# A nanobody against a bacterial carrier domain

A phenylalanine at the end of a helix marks this site on a bacterial carrier domain-containing protein. Its ring lies beside a second helix that presents leucines, an arginine and a glutamate to the binder, a nanobody (VHH). All structures and binding effects described here were computed, and none has been tested by experiment.

Target sequence: MPDARNLERLLTTLFSEQLNVQVPSVETDLIETGLVDSLTFVEFLAQLEEGFGIQVSLEDLEIDHFRTISRIAGFIATKTRHLAAEAPAKLRA

Starting nanobody: DVQLQASGGGSVQAGGSLRLSCVASQNLSDNNLRGWYRQVPGSQRERVALIWTEIKTVAGSVEGRFTISRDNAKNSIYLQMNNLKPEDSAVYYCRALDERIYWGQGTQVTVSS

Structure prediction before any mutation:
Amino acid sequence: MPDARNLERLLTTLFSEQLNVQVPSVETDLIETGLVDSLTFVEFLAQLEEGFGIQVSLEDLEIDHFRTISRIAGFIATKTRHLAAEAPAKLRA
Amino acid sequence: DVQLQASGGGSVQAGGSLRLSCVASQNLSDNNLRGWYRQVPGSQRERVALIWTEIKTVAGSVEGRFTISRDNAKNSIYLQMNNLKPEDSAVYYCRALDERIYWGQGTQVTVSS
Repeated sequence: MPDARNLERLLTTLFSEQLNVQVPSVETDLIETGLVDSLTFVEFLAQLEEGFGIQVSLEDLEIDHFRTISRIAGFIATKTRHLAAEAPAKLRA
Repeated sequence: DVQLQASGGGSVQAGGSLRLSCVASQNLSDNNLRGWYRQVPGSQRERVALIWTEIKTVAGSVEGRFTISRDNAKNSIYLQMNNLKPEDSAVYYCRALDERIYWGQGTQVTVSS
């Protein structure tokens, strides 16, 4: 399982390199600060999906999931747990 | 600086197989996210496969045919491509998401019917 610090590090890189957004801390409110606004939100989601191989459904679209890098990391960890759970050898020694 | 070198492309008949390799010139951090993307001229790059720790994903169009794997001792990832189809023809690029985003130069895959 990737840990939260590693996910936050990878997300910080993605923001900086792909979205050209320098996020000062993993707790910075991306919405309130305007670092991610409504015009760029769709591109941001597309980059998460392509960068981490996850899908964001309409049921996932709660703004609080995406307010901070820390919260995005938790969301990705939840999405990727389903993929790791499809490896039954890890569950049955 | 880190450089990614992709290799293993070539021409093959439909139904054939190829194995791509991508070597990083320096050790990347543990738990970096690596992957393969492909691009046909005039189109955007599309994701083919990602590997991140023990998690592996492939695009739906290649599910059951392509497998991604990693050898951390060699700083390498691989893409095993089986039952190739003409629509798989593209330039394949490897990528690493780590301290930076690194891209390889690409390796051409051409599948003839």

Numbering runs sequentially along each chain and follows no antibody scheme. In the starting model, the nanobody's Leu33, Leu50, Trp52 and Leu97 surrounded the target's Phe52. CDR3 ran along the neighbouring helix, with Asp98 and Glu99 paired to the target's Arg9, and Arg100 to its Glu17. Each mutant was made from the running best and compared with it.

## Asp30→Ser + Leu97→Asn

Carrying Asp30→Ser + Leu97→Asn, the nanobody was predicted to bind less well than the starting design. Asp30 in CDR1 had only grazed the target's Asn6 and Arg9, whereas Leu97 in CDR3 had rested against Leu10, Thr13 and Phe52. The mutant could not be placed reliably. A polar amide on that largely nonpolar patch seemed the likelier cause, though neither mutation was tried alone.

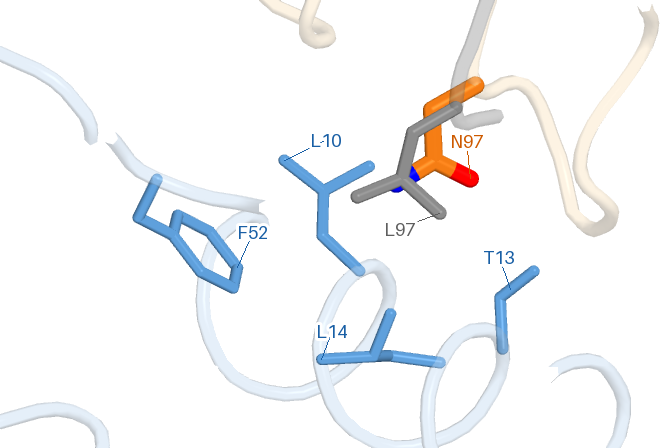
Leu97→Asn overlaid on the earlier pose near Leu10, Thr13, Leu14 and Phe52, with the old side chain gray, the new one orange and target residues blue. In every panel, a dashed line is a polar contact in that particular model; the text counts only contacts that most of the models share.

## Ser29→Arg + Arg100→Lys

Under Ser29→Arg + Arg100→Lys, predicted affinity fell sharply. Ser29 in CDR1 had hydrogen-bonded to the target's Arg9, and Arg100 had lain against Glu17 in a salt bridge. No dependable pose emerged. An arginine facing Arg9 could have been repelled, and lysine, although still positive, lacks arginine's flat packing surface.

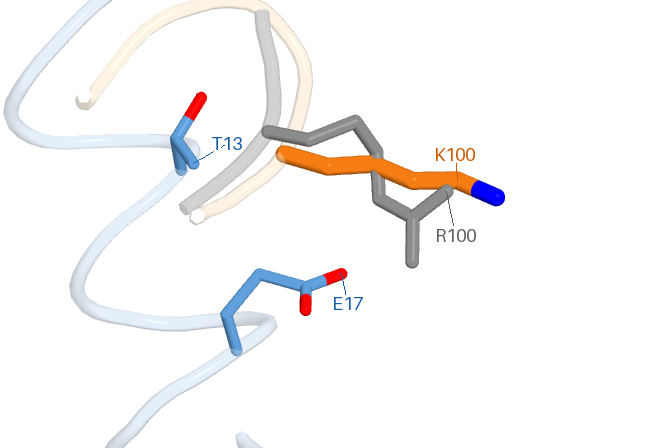
Arg100→Lys beside the target's Thr13 and Glu17.

## Asp98→Gln

With Asp98→Gln, the modelled interaction was disfavoured. Asp98 had formed a salt bridge with the target's Arg9 and a backbone hydrogen bond with Thr13. Glutamine is neutral and longer, and may have fitted this stretch of CDR3 poorly, but the pose was too uncertain to show how.

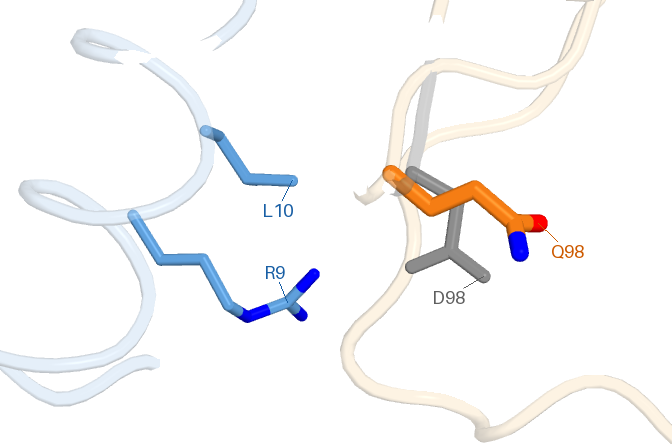
Asp98→Gln near the target's Arg9 and Leu10.

## Leu33→Ile + Arg100→His

With Leu33→Ile + Arg100→His adopted, the target was expected to be held more tightly, and this became the running best. In CDR1, Leu33 had touched the target's Phe52, and Ile33 reached Leu10 as well. His100 stayed against Glu17, exchanging the salt bridge for a hydrogen bond.

The nanobody's Glu99 and Ile101 gained backbone hydrogen bonds to Thr13 and Glu17 respectively, while its Trp52 left Leu10 and its Ile55 left Leu83. CDR3 may have settled better against the helix, but the credit could not be divided between the mutations.

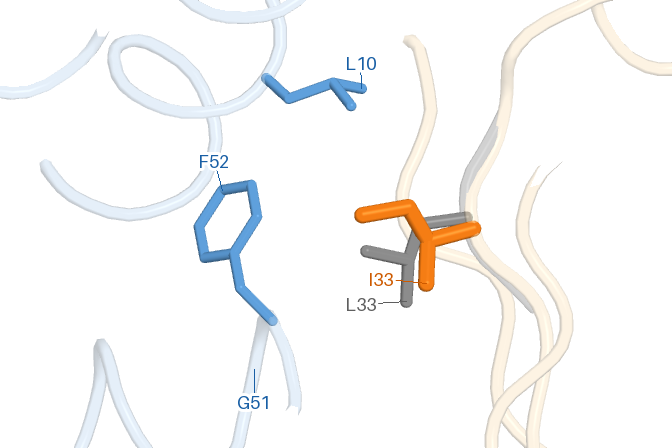
Leu33→Ile among the target's Leu10, Gly51 and Phe52.

## Leu97→Asn + Asp98→Ser

For Leu97→Asn + Asp98→Ser, the prediction was greatly reduced binding. The pair replaced the leucine covering the target's Leu10, Thr13 and Phe52 and the carboxylate facing Arg9, and left no trustworthy pose. Both mutants containing Asn97 had lost ground, consistent with a preference for a nonpolar side chain there.

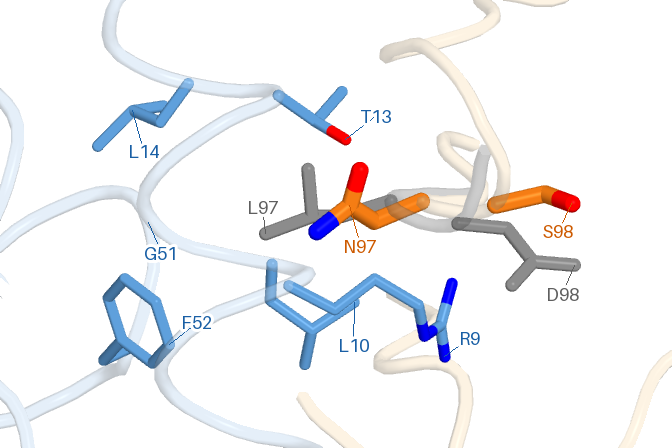
Leu97→Asn + Asp98→Ser overlaid on the earlier pose, with the target's Arg9, Leu10, Thr13, Leu14, Gly51 and Phe52.

## Asp98→Pro + Ile101→Tyr

Carrying Asp98→Pro + Ile101→Tyr, the nanobody was severely impaired in predicted binding. In the running best, Asp98 engaged the target's Arg9 and Thr13, while Ile101 nestled against Leu14, Glu17 and Gln18 and made a backbone hydrogen bond with Glu17. The mutant's position was unresolved. Proline restricts the backbone and has no amide hydrogen, and tyrosine is much bulkier than isoleucine, so either could have unseated CDR3.

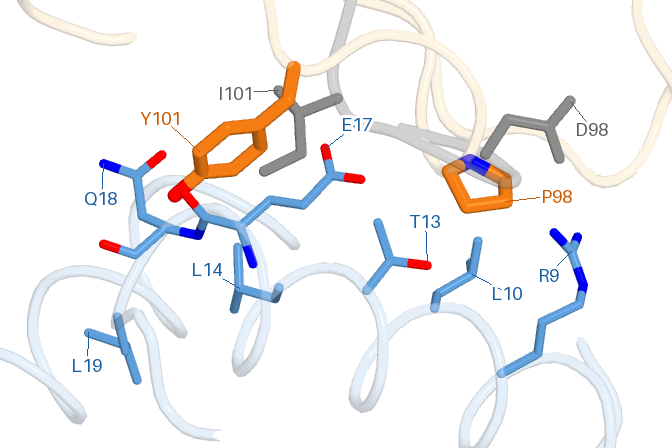
Asp98→Pro + Ile101→Tyr overlaid on the earlier pose, along the target's surface from Arg9 to Leu19.

## Ile101→Leu

Under Ile101→Leu, computed affinity dropped steeply. Leu101 kept the backbone hydrogen bond to the target's Glu17 and still lay against Glu17 and Gln18, but it no longer reached Leu14. The nanobody's Leu97 also came away from Phe52. Since leucine and isoleucine are isomers, this pointed to shape: a branch next to the backbone may both position the side chain and steady the loop.

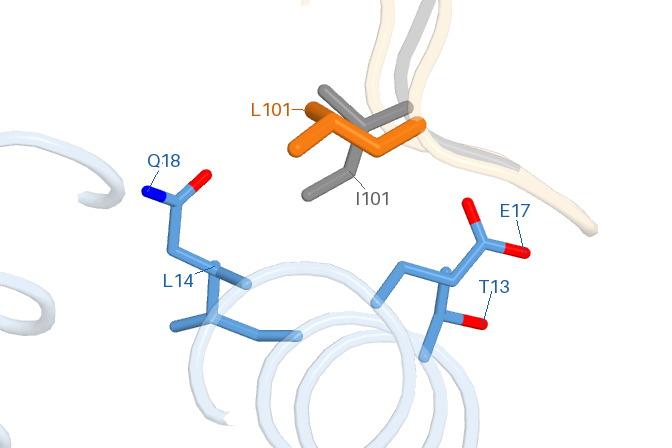
Ile101→Leu beside the target's Thr13, Leu14, Glu17 and Gln18.

## Thr53→Asp

In the Thr53→Asp mutant, interaction with the target was predicted to be favoured. Thr53 in CDR2 had merely brushed the target's Met1, whereas Asp53 hydrogen-bonded to its backbone. A carboxylate is a good acceptor and plausibly suited the exposed start of the chain. Although the nanobody's Glu99 lost its backbone bond to Thr13, Asp53 was carried forward in the running best.

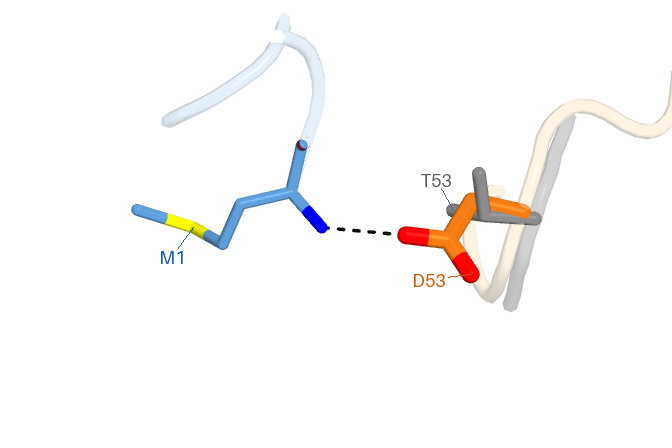
Thr53→Asp next to the target's Met1.

## Ala59→Leu + Asp98→Glu

Had Ala59→Leu + Asp98→Glu been adopted, the expected hold on the target would have been much weaker. Position 59 in CDR2 made no persistent contact before or after. Glu98 kept the backbone bond to the target's Thr13 but lost the salt bridge to Arg9, and the nanobody's Ser29 and Glu99 also let go of that arginine. The charge was unchanged, so the longer side chain probably disturbed the arrangement around Arg9, though an indirect effect of Leu59 remained possible.

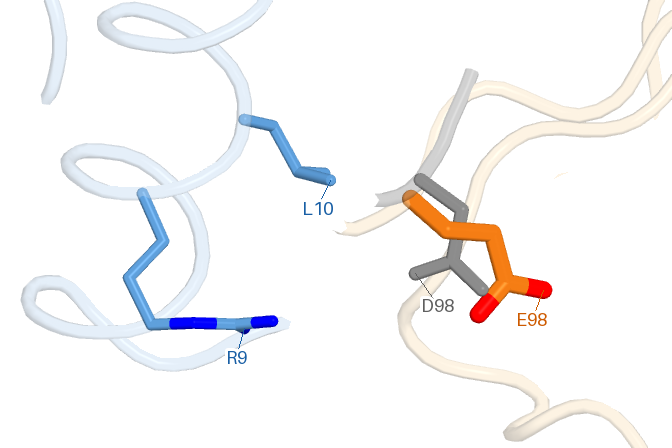
Asp98→Glu near the target's Arg9 and Leu10.

## Asp98→Tyr + Ile101→Asn

The prediction for Asp98→Tyr + Ile101→Asn was a large loss of binding, with no settled pose. A large ring replaced the small side chain facing the target's Arg9, and a polar amide replaced the hydrocarbon against Leu14, Glu17 and Gln18. Crowding at the first position and poorer packing at the second were both plausible.

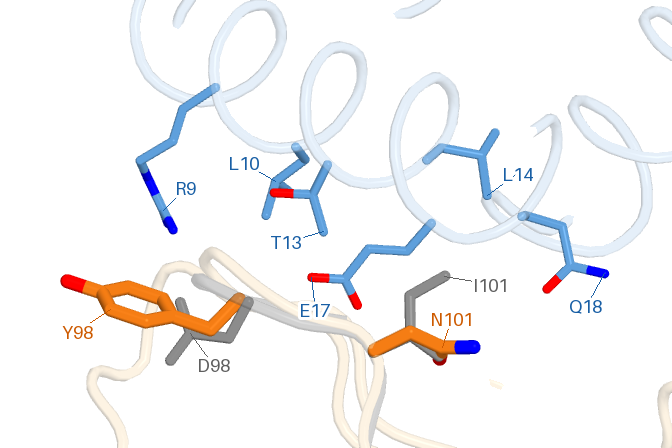
Asp98→Tyr + Ile101→Asn overlaid on the earlier pose, with the target's Arg9, Leu10, Thr13, Leu14, Glu17 and Gln18.

## Asp98→Ser + His100→Tyr

Carrying Asp98→Ser + His100→Tyr, the nanobody was modelled as binding far less well than the running best. Serine could not reproduce Asp98's salt bridge to the target's Arg9, and tyrosine's hydroxyl lies farther out than the ring nitrogens available to His100 for bonding to Glu17. Without a reliable pose, neither explanation could be checked.

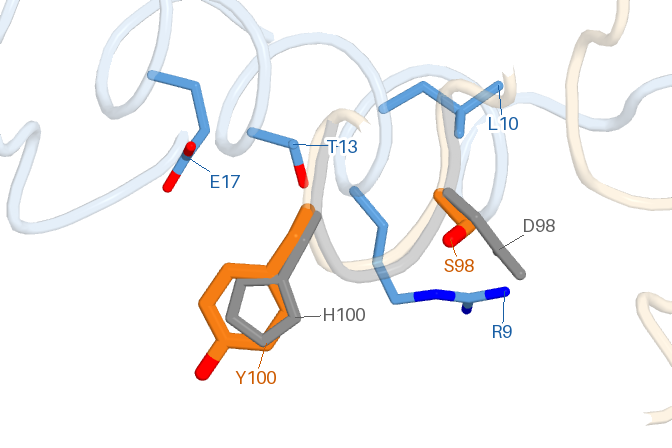
Asp98→Ser + His100→Tyr with the target's Arg9, Leu10, Thr13 and Glu17.

## Asn31→Asp + Ile101→Val

Under Asn31→Asp + Ile101→Val, predicted affinity went down. In CDR1, Asp31 preserved the backbone hydrogen bond to the target's Asn6 and added packing against it. Val101 retained its backbone bond to Glu17 but gave up the packing on Leu14, Glu17 and Gln18. Valine branches like isoleucine but is a carbon shorter, so insufficient reach was a reasonable reading, with Asp31's share unknown.

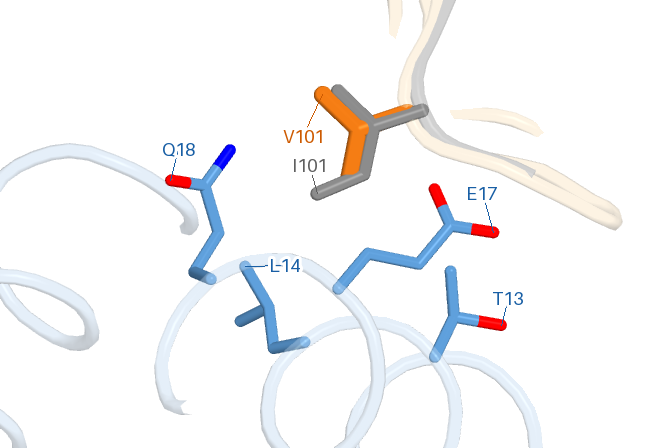
Ile101→Val beside the target's Thr13, Leu14, Glu17 and Gln18.

## Asp30→Glu + Asn31→Leu

With Asp30→Glu + Asn31→Leu, the computed interaction was strongly disfavoured. Glu30 lost even the glancing contact Asp30 had with the target's Asn6 and Arg9. Leu31 leaned on Asn6 without the backbone hydrogen bond that Asn31 had made. The whole nanobody shifted, separating its Arg95 from the Gly51 backbone and its Glu99 from Arg9. This polar edge of CDR1 apparently helped set the register for CDR3.

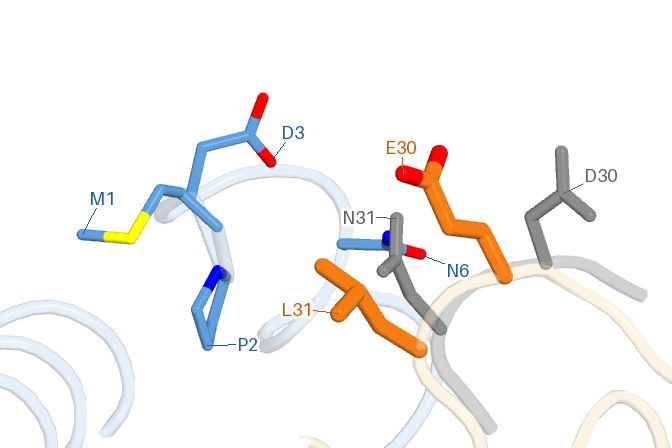
Asp30→Glu + Asn31→Leu near the target's Met1, Pro2, Asp3 and Asn6.

## Ile33→Leu + Leu50→Lys

Had Ile33→Leu + Leu50→Lys been kept, the target would have been held far more weakly, according to the prediction. Ile33 had covered the target's Leu10 and Phe52, and Leu50 in CDR2 had also met Phe52. The mutant found no convincing placement. Because leucine at 33 had been accommodated in the starting design, suspicion fell mainly on bringing lysine's charge into this nonpolar cluster.

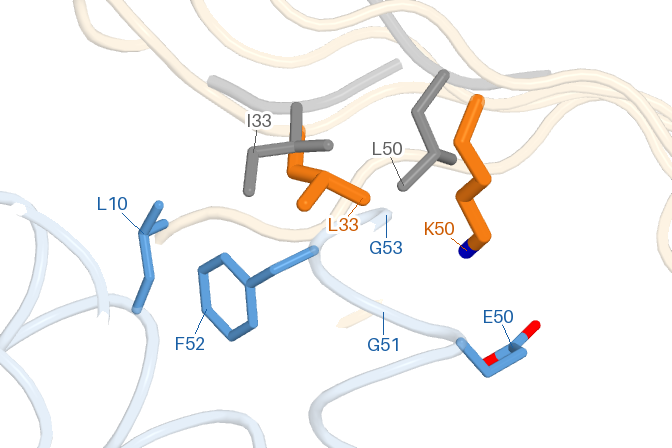
Ile33→Leu + Leu50→Lys around the target's Leu10, Glu50, Gly51, Phe52 and Gly53.

## Asp98→Gly + Glu99→Asp

For Asp98→Gly + Glu99→Asp, the prediction was enhanced binding, and the pair entered the running best. Gly98 gave up the salt bridge to the target's Arg9 but kept the backbone bond to Thr13. Asp99 maintained Glu99's salt bridge to Arg9 and regained a backbone bond to Thr13. Arg9 now hydrogen-bonded to the nanobody's Asn31 and Asn32 instead of Ser29, while the nanobody's Trp52 lost touch with Pro2 and Leu7.

An acid at 98 was therefore dispensable, at least alongside Asp99. Glycine may have offered room and backbone freedom that the other replacements, even serine, could not, although it was never tested alone.

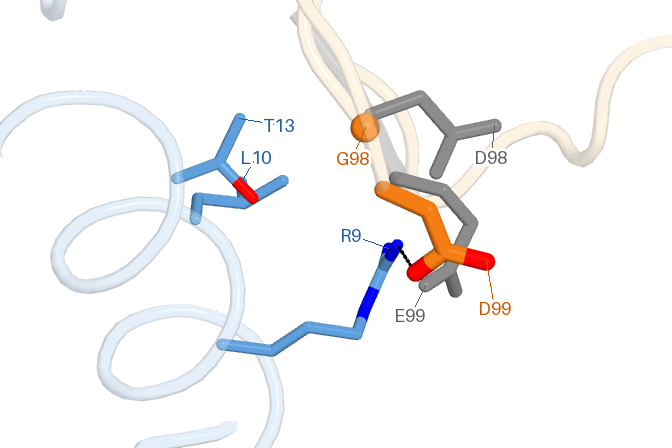
Asp98→Gly + Glu99→Asp with the target's Arg9, Leu10 and Thr13.

## Asp99→Arg

Carrying Asp99→Arg, the nanobody was heavily impaired in modelled binding and had no well-defined pose. Asp99 had bonded to the target's Thr13 through the backbone and supplied the remaining salt bridge to Arg9. A long, positive side chain presumably turned that attraction into repulsion.

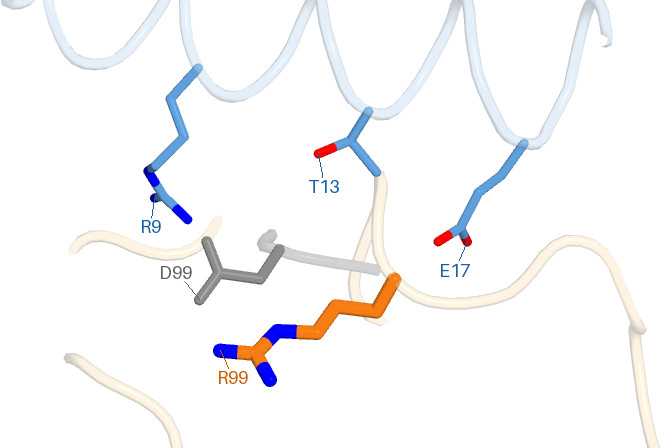
Asp99→Arg overlaid on the earlier pose near the target's Arg9, Thr13 and Glu17.

## Ile101→Lys

Under Ile101→Lys, expected affinity fell a long way. Ile101 had been packed against the target's Leu14 and Glu17, with a backbone bond to the latter. Lysine might in principle pair with that glutamate, yet the mutant could not be docked with any certainty. As with the other replacements here, the loss of isoleucine's fit seemed the best explanation.

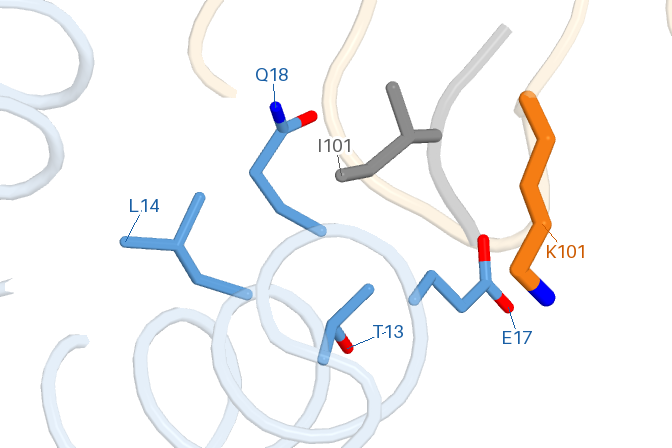
Ile101→Lys overlaid on the earlier pose beside the target's Thr13, Leu14, Glu17 and Gln18.

## The final design

The best design combined Leu33→Ile + Thr53→Asp + Asp98→Gly + Glu99→Asp + Arg100→His. It was predicted to bind far better than the start, and its interface was modelled with confidence.

Final nanobody: DVQLQASGGGSVQAGGSLRLSCVASQNLSDNNIRGWYRQVPGSQRERVALIWDEIKTVAGSVEGRFTISRDNAKNSIYLQMNNLKPEDSAVYYCRALGDHIYWGQGTQVTVSS

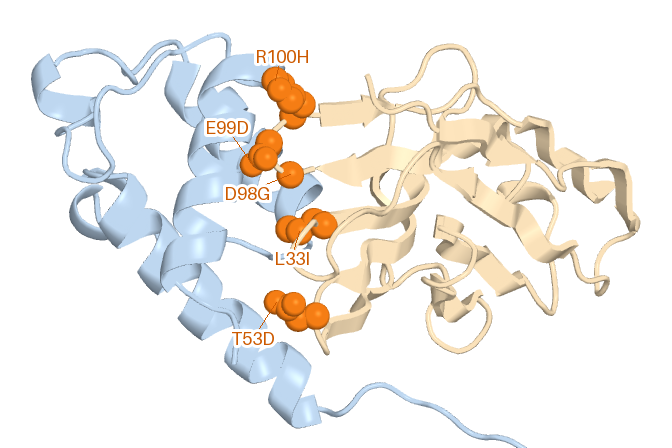
The final complex, with the target pale blue, the binder pale orange and side chains that differ from the start as orange spheres.

## What this target wants

The predictions favour nonpolar side chains over the target's Leu10 and Phe52, supplied by the nanobody's Ile33, Leu50 and Leu97. At the target's Arg9 they favour an acid at binder position 99, with glycine before it and the polar Asn31 and Asn32 nearby. Further along the helix, His100 suited the target's Glu17, and isoleucine at 101, reaching Leu14, outperformed every alternative tried.

Around the rim, the nanobody's Tyr37, Arg47 and Arg95 bonded to the target's backbone at Glu50 and Gly51, and its Trp52 rested on Thr80, but none was varied. Aspartate was favoured at binder position 53, although its bond to Met1 was not evident in the final model.

The predictions argue against positive charge facing the target's Arg9, polar or charged side chains in the cluster around its Phe52, bulk or proline at binder position 98, and even conservative substitutions at 101. Much of that rests on paired mutations, and it is firmest at 99 and 101, where single mutations were each predicted to weaken binding greatly.